Interviewer: This site mixes exposed hydrocarbon, which gains from being covered, with polar groups that need new partners once water is pushed aside. A binder has to satisfy both. Our target is a cupin type-2 domain-containing protein from Nocardia: MECAHPKSALVARPFDSAAVVGRQGQILTPCITHDRCGTTNISAGLVNMPPGKSSKAHYHARSEIIVVCTEGYAATLIGPDLIPYFHGPGEFMYIPEGVIHVAVNLSPTASLVAVEMRTDPEFDDDVVLSPEYDIRAQSVANELRHSRFAAV

The starting design is a 94-residue minibinder: MSTKKPTTPEEYVAQFLGGTEDPEENKRAVAALSPSTRPFDLRGSAAILIQLVREGEITKEEAEEIFEYRAGQYDDPEARASAKAMFDRLLAAV

Modelled complex:
Amino acid sequence: MECAHPKSALVARPFDSAAVVGRQGQILTPCITHDRCGTTNISAGLVNMPPGKSSKAHYHARSEIIVVCTEGYAATLIGPDLIPYFHGPGEFMYIPEGVIHVAVNLSPTASLVAVEMRTDPEFDDDVVLSPEYDIRAQSVANELRHSRFAAV
Amino acid sequence: MSTKKPTTPEEYVAQFLGGTEDPEENKRAVAALSPSTRPFDLRGSAAILIQLVREGEITKEEAEEIFEYRAGQYDDPEARASAKAMFDRLLAAV
Repeated sequence: MECAHPKSALVARPFDSAAVVGRQGQILTPCITHDRCGTTNISAGLVNMPPGKSSKAHYHARSEIIVVCTEGYAATLIGPDLIPYFHGPGEFMYIPEGVIHVAVNLSPTASLVAVEMRTDPEFDDDVVLSPEYDIRAQSVANELRHSRFAAV
Repeated sequence: MSTKKPTTPEEYVAQFLGGTEDPEENKRAVAALSPSTRPFDLRGSAAILIQLVREGEITKEEAEEIFEYRAGQYDDPEARASAKAMFDRLLAAV
């Protein structure tokens, strides 16, 4: 079906968007979306996480995700074995569609900010929660903060 | 202990907003953030408080009290004004 929002070039300023808590518990500031500028295939926005926080376990039903950390230090726990992938400022993290993951702010004292690009034009439309992993994910996150806090 | 319902702004900051119950520790942590991160950190606190109102965890009046308490830990008038404007708009829509 043809989109009702015409495509337009946009310089998005995050302060012009509201920040909201997403279903996965992360603070989202959608910046480039279908609703704003008629994107068909992509979206981008900011994600931030307060000190000591982790997302709920989830996957994206139909979208791929690129995360670029801009401040702070992150781990993303990937798949049913919750394997940690570490990424910090300037580093890129790829998350395939359908893959269970948990975003972890490794710092108990500093906020994390990242840019996310998604192949969901509405940015946060296809999140599916996987609560069966949440207890294990919290344990892994706590251990990672303990073992890695001095490095960050 | 962490499962007890908070009753004070200090407890909400520590349990939900990523700070501690000590406002001087919080001010130092905020001052250590880069200038580009600081405004989004406070806007993140505002977003969490709006969600807590939607979930019925706190009232609008409690959210306002907690927001003003948290915002006072940020020595950045533009960041506070931006987050307050967003907070007020979203709170009114709840």

How does it meet that surface?

Designer: Mostly through its third helix, which lies across target residues including Phe15, Val21, Ile27 and Glu71. All the structures and outcomes we discuss are computed predictions, judged at the interface, and none is measured.

Interviewer: Say we engineer Arg43Gln/Met86Glu into the binder. Gain, loss, or no real change in predicted binding?

Designer: A large predicted loss, with no reliable pose. In the starting design, Arg43 rests on target Phe15 and hydrogen-bonds to the Ser17 backbone, while Met86 covers target Ala18 and Ala19. Glutamine may lack the reach, and glutamate brings charge to a nonpolar patch. Either could be responsible.

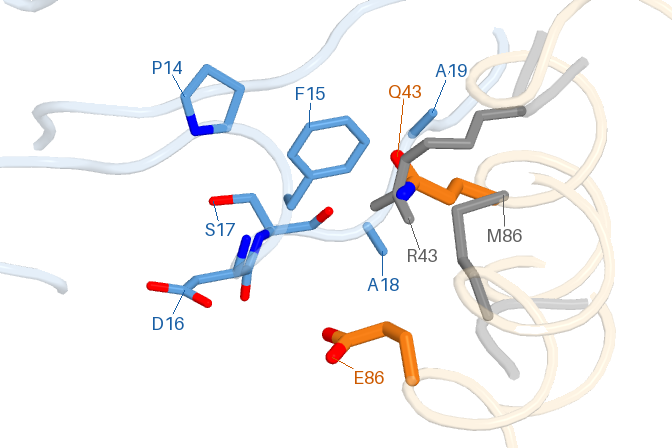
Arg43Gln/Met86Glu overlaid on the starting pose, with old side chains gray, new ones orange, and target residues including Phe15, Ser17 and Ala18 blue. The close-ups each come from a single predicted structure, whose polar contacts are dashed; the text counts only contacts that most of the models share.

Interviewer: Could Phe40Met/Arg43Met give the binder a tighter hold?

Designer: No, a far looser hold is predicted, and the placement becomes uncertain. Binder Phe40 lies against target Pro14, Phe15 and Leu46. Methionine is hydrophobic too, but supplies neither that ring nor Arg43's hydrogen-bond donors. The two effects cannot be separated here.

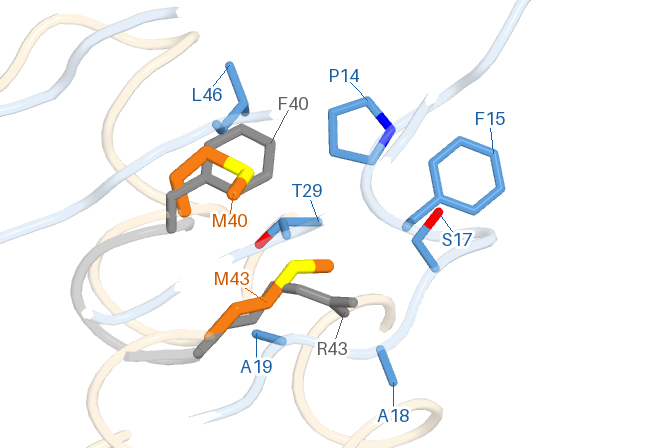
Phe40Met/Arg43Met beside target Pro14, Phe15, Ser17 and Leu46.

Interviewer: How does Leu33Arg compare in affinity with the current lead, still the starting design?

Designer: It falls short in the prediction. Leu33, in a binder loop, only grazes target Glu71 and Ser111. The variant has no dependable pose, and those faint contacts do not explain the decline.

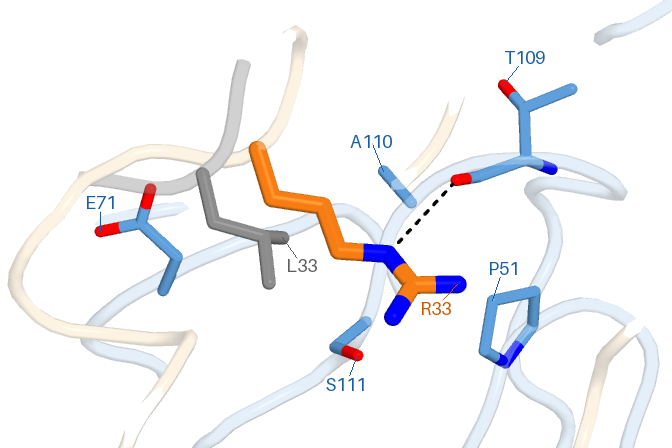
Leu33Arg near target Glu71, Thr109 and Ser111.

Interviewer: Does Ser36Phe sacrifice binding strength?

Designer: Yes, a great deal of predicted strength. Ser36, early in the binder's third helix, makes no lasting target contact. A bulky ring may be hard to accommodate in this setting, but without a trustworthy pose that is conjecture.

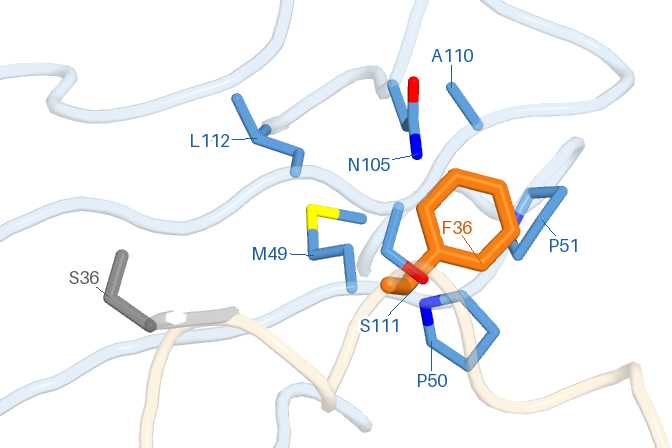
Ser36Phe overlaid on the starting pose, near target Pro50, Pro51 and Ser111.

Interviewer: Would Ile48Arg bind better or worse than the current lead?

Designer: Far worse, as modelled, with no settled placement. Ile48, further along that helix, meets target Ile27. Arginine probably spoils this hydrophobic pairing by bringing a charge where it is costly to bury.

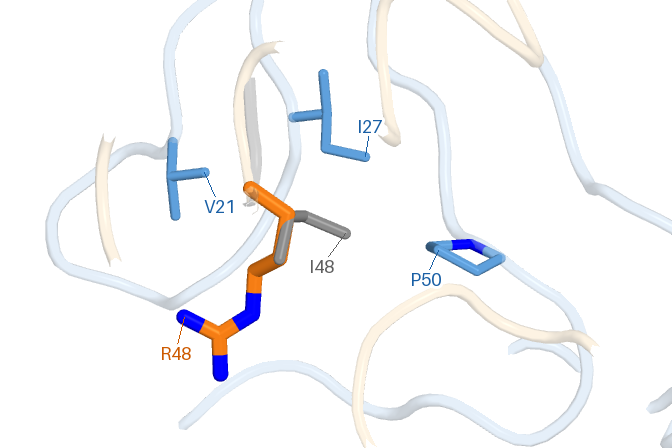
Ile48Arg overlaid on the starting pose, with target Val21, Ile27 and Pro50.

Interviewer: If we introduce Thr37Glu/Met86Trp, should we expect improvement?

Designer: No, expect a steep decline and an unresolved pose. Binder Thr37 hydrogen-bonds to target Glu71 and touches Val113, so glutamate there could set two negative charges together. Tryptophan may also be too large for Met86's place against the target alanines.

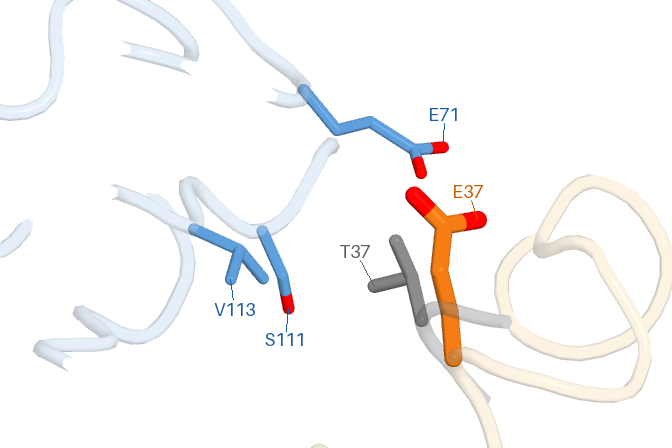
Thr37Glu overlaid on the starting pose, beside target Glu71, Ser111 and Val113.

Interviewer: Say we make Phe16Thr/Ser82Met. Gain, loss, or no real change?

Designer: A large computed loss. Phe16, in the binder's first helix, just brushes target Lys53, and Ser82, in its fifth, scarcely reaches target Phe15. The variant cannot be placed reliably, and the contacts leave the loss unexplained.

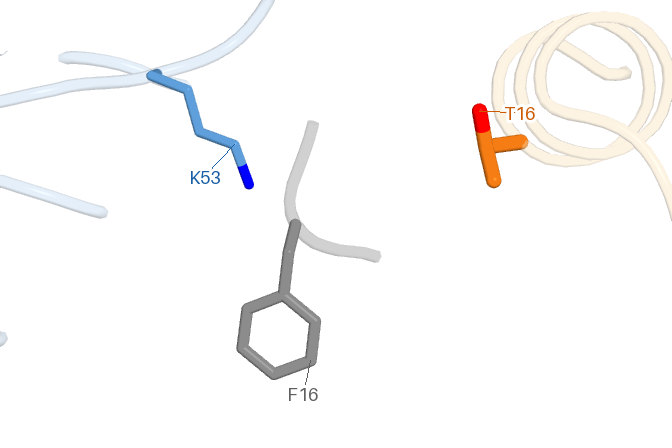
Phe16Thr overlaid on the starting pose, next to target Lys53.

Interviewer: Could Ser36Phe/Pro39Arg tighten the hold?

Designer: Yes, a tighter hold is predicted, and this becomes the current lead. Phe36 now lies against target Phe15 and Leu46, while Arg39 keeps proline's contact with Phe15. Binder Leu33 and Asp41 also gain packing against target Ser111, and binder Phe40 against target Thr29.

Ser36Phe alone is very harmful, so its value depends on position 39. Proline restricts the backbone, and replacing it may let the helix seat the new ring.

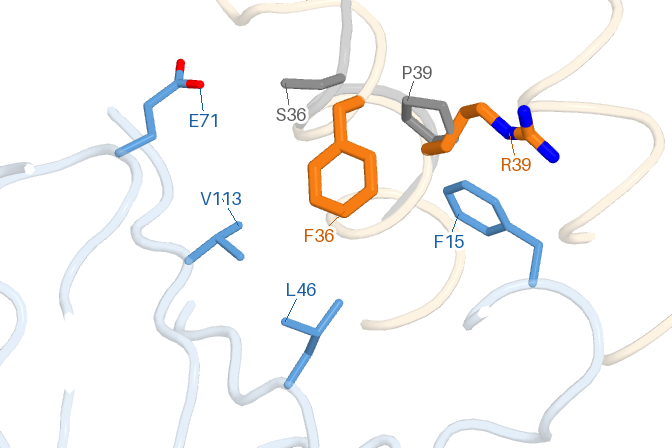
Ser36Phe/Pro39Arg with target Phe15, Leu46, Glu71 and Val113.

Interviewer: How does Arg39Met compare with this new lead?

Designer: It matches it closely in predicted affinity, so Arg39 stays. Methionine also leans on target Phe15, though binder Phe40 loses its contact with target Thr29. This suggests that arginine's hydrocarbon stem matters more here than its charge.

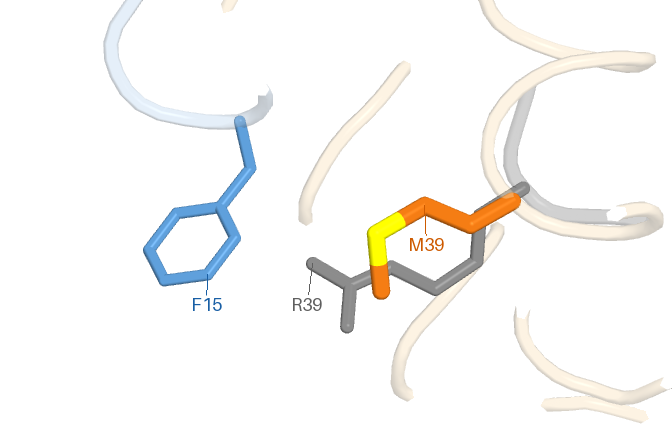
Arg39Met beside target Phe15.

Interviewer: Does Leu33Arg, made on the current lead, sacrifice strength?

Designer: No, predicted strength improves, and the substitution is kept. In this background Leu33 touches target Ala110 and Ser111. Arginine retains the Ser111 contact and adds a hydrogen bond to the target's Thr109 backbone, although binder Asp41 loses its packing on Ser111. The same substitution hurts the starting design, so the changes at 36 and 39 may position the loop to make this bond.

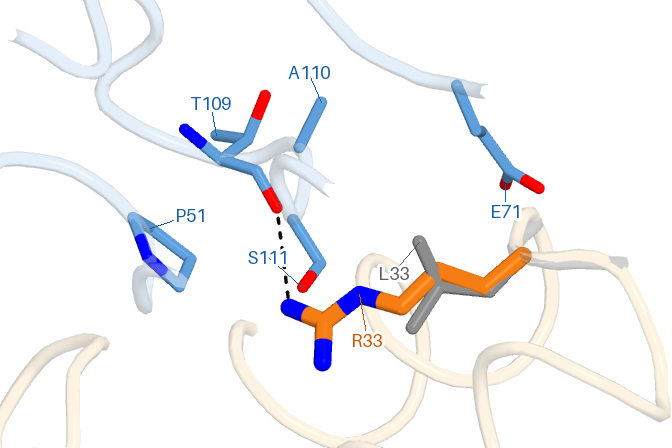
Leu33Arg with target Thr109, Ala110 and Ser111.

Interviewer: Would Arg39Val/Phe40Val bind better or worse?

Designer: Better, by prediction, and both carry forward. Val39 still touches target Phe15. Val40 keeps target Phe15 and Val113, giving up Thr29 and Leu46 for Asn48, and binder Arg43 loses a hydrogen bond to the Phe15 backbone. Smaller side chains may fit more easily beside binder Phe36, but neither substitution can take the credit alone.

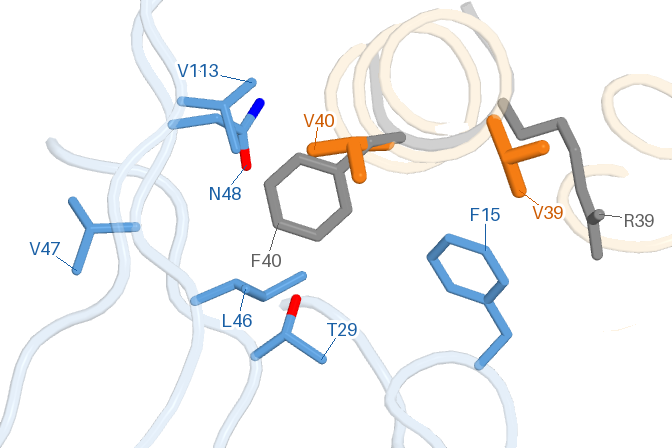
Arg39Val/Phe40Val among target Phe15, Thr29, Leu46, Asn48 and Val113.

Interviewer: If we introduce Val40Arg/Gln51Lys, should the binder improve?

Designer: No, expect a sharp decline, with no convincing bound arrangement. Binder Val40 occupies a largely nonpolar spot, and Gln51, also on the third helix, rests on target Val21. Both substitutions put charge against hydrocarbon, a plausible cost at either position.

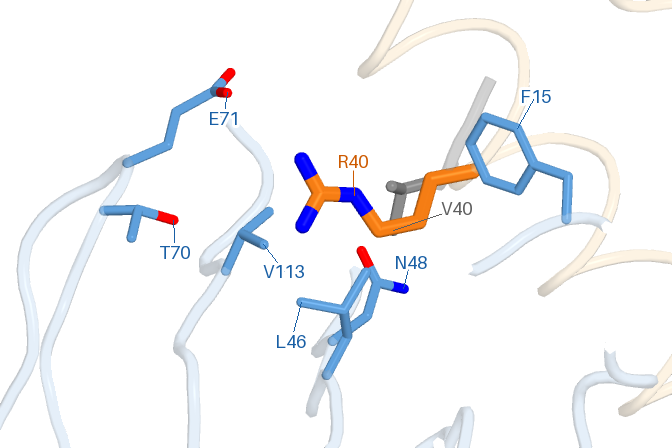
Val40Arg near target Phe15, Asn48 and Val113.

Interviewer: Say we engineer in Val39Arg/Gln51Met. Gain, loss, or no real change?

Designer: A predicted gain, making this the current lead. Position 39 stays on target Phe15 and position 51 on target Val21. Elsewhere, binder Ala29 reaches target Thr109, and binder Asp41 regains its packing on Ser111. Methionine plausibly suits a valine neighbor better than glutamine's amide does, though this round does not isolate it.

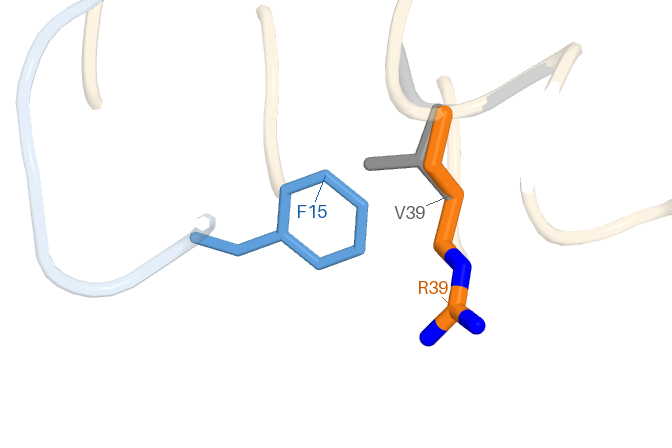
Val39Arg beside target Phe15.

Interviewer: Could Arg33Met give a tighter hold?

Designer: No, the modelled hold is looser. Methionine's side chain cannot donate the hydrogen bond to target Thr109, and it only skims Glu71 and Ser111. The packing by binder Ala29 and Asp41 goes too, suggesting that arginine's polar tip anchors this edge of the interface.

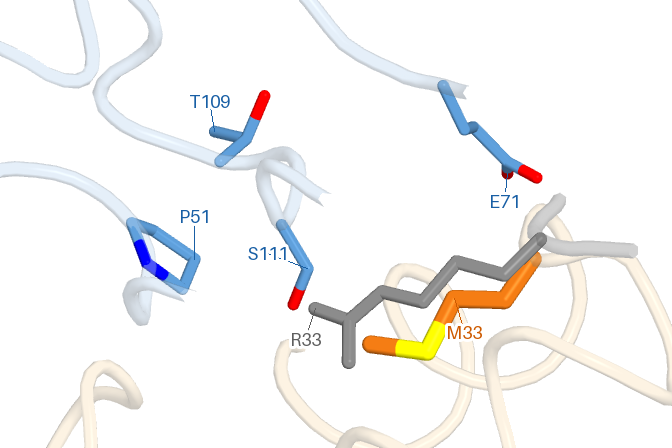
Arg33Met near target Glu71, Thr109 and Ser111.

Interviewer: How does Arg33Thr/Thr37Tyr compare with the current lead?

Designer: It falls far short in predicted affinity. Thr33 has no consistent contact with the target. Tyr37 gains hydrogen bonds to the side chain and backbone of target Ser111, but loses threonine's bond to Glu71 and its contact with Val113. Binder Ser34 loses its backbone bond to Glu71, and the Ala29 and Asp41 packing disappears. The new bonds apparently cannot repay those losses.

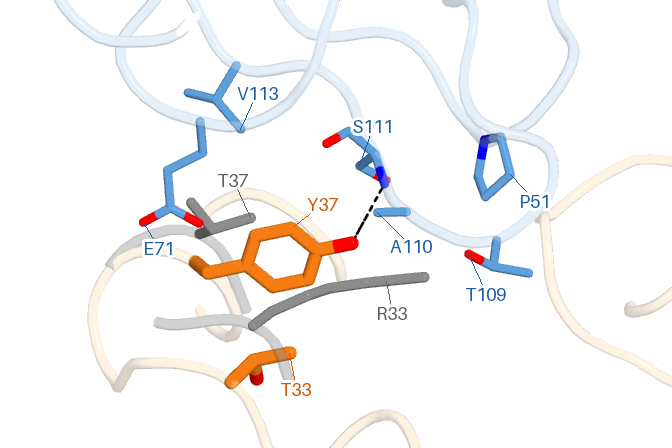
Arg33Thr/Thr37Tyr with target Glu71, Thr109, Ser111 and Val113.

Interviewer: Which design comes out best overall?

Designer: The one carrying Leu33Arg/Ser36Phe/Pro39Arg/Phe40Val/Gln51Met. It is predicted to bind far better than the start, with a confidently modelled interface. Its sequence is: MSTKKPTTPEEYVAQFLGGTEDPEENKRAVAARSPFTRRVDLRGSAAILIMLVREGEITKEEAEEIFEYRAGQYDDPEARASAKAMFDRLLAAV

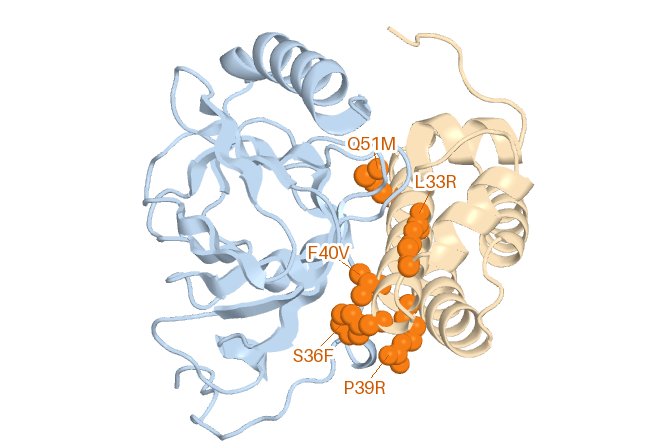
The whole final complex, with the target pale blue, the binder pale orange, and side chains that differ from the start as orange spheres.

Interviewer: So what does this target want from a binder?

Designer: The predictions favor nonpolar cover around target Phe15, supplied by binder Phe36, Val40 and position 39. Arginine, methionine and valine all serve at 39, whereas Phe36 fares badly with proline there. The hydrophobic contact continues with binder Ala47, Ile48 and Met51 against target Ala19, Val20, Ile27 and Val21, and binder Met86 and Leu90 around target Ala18.

They also favor well-placed hydrogen bonds: small hydroxyl-bearing Ser34 and Thr37 for target Glu71, Asp41 for target Ser111, and long donors at Arg43 and Arg33 for the target backbone at Ser17 and Thr109. Arg33 helps only in the background with 36 and 39 changed.

They argue against arginine at binder position 48 and against removing Arg33 once it is anchored. Charge at 40, 51 or 86, an acidic or bulky residue at 37, and replacing Arg43 also look unfavorable, though that evidence comes from paired substitutions.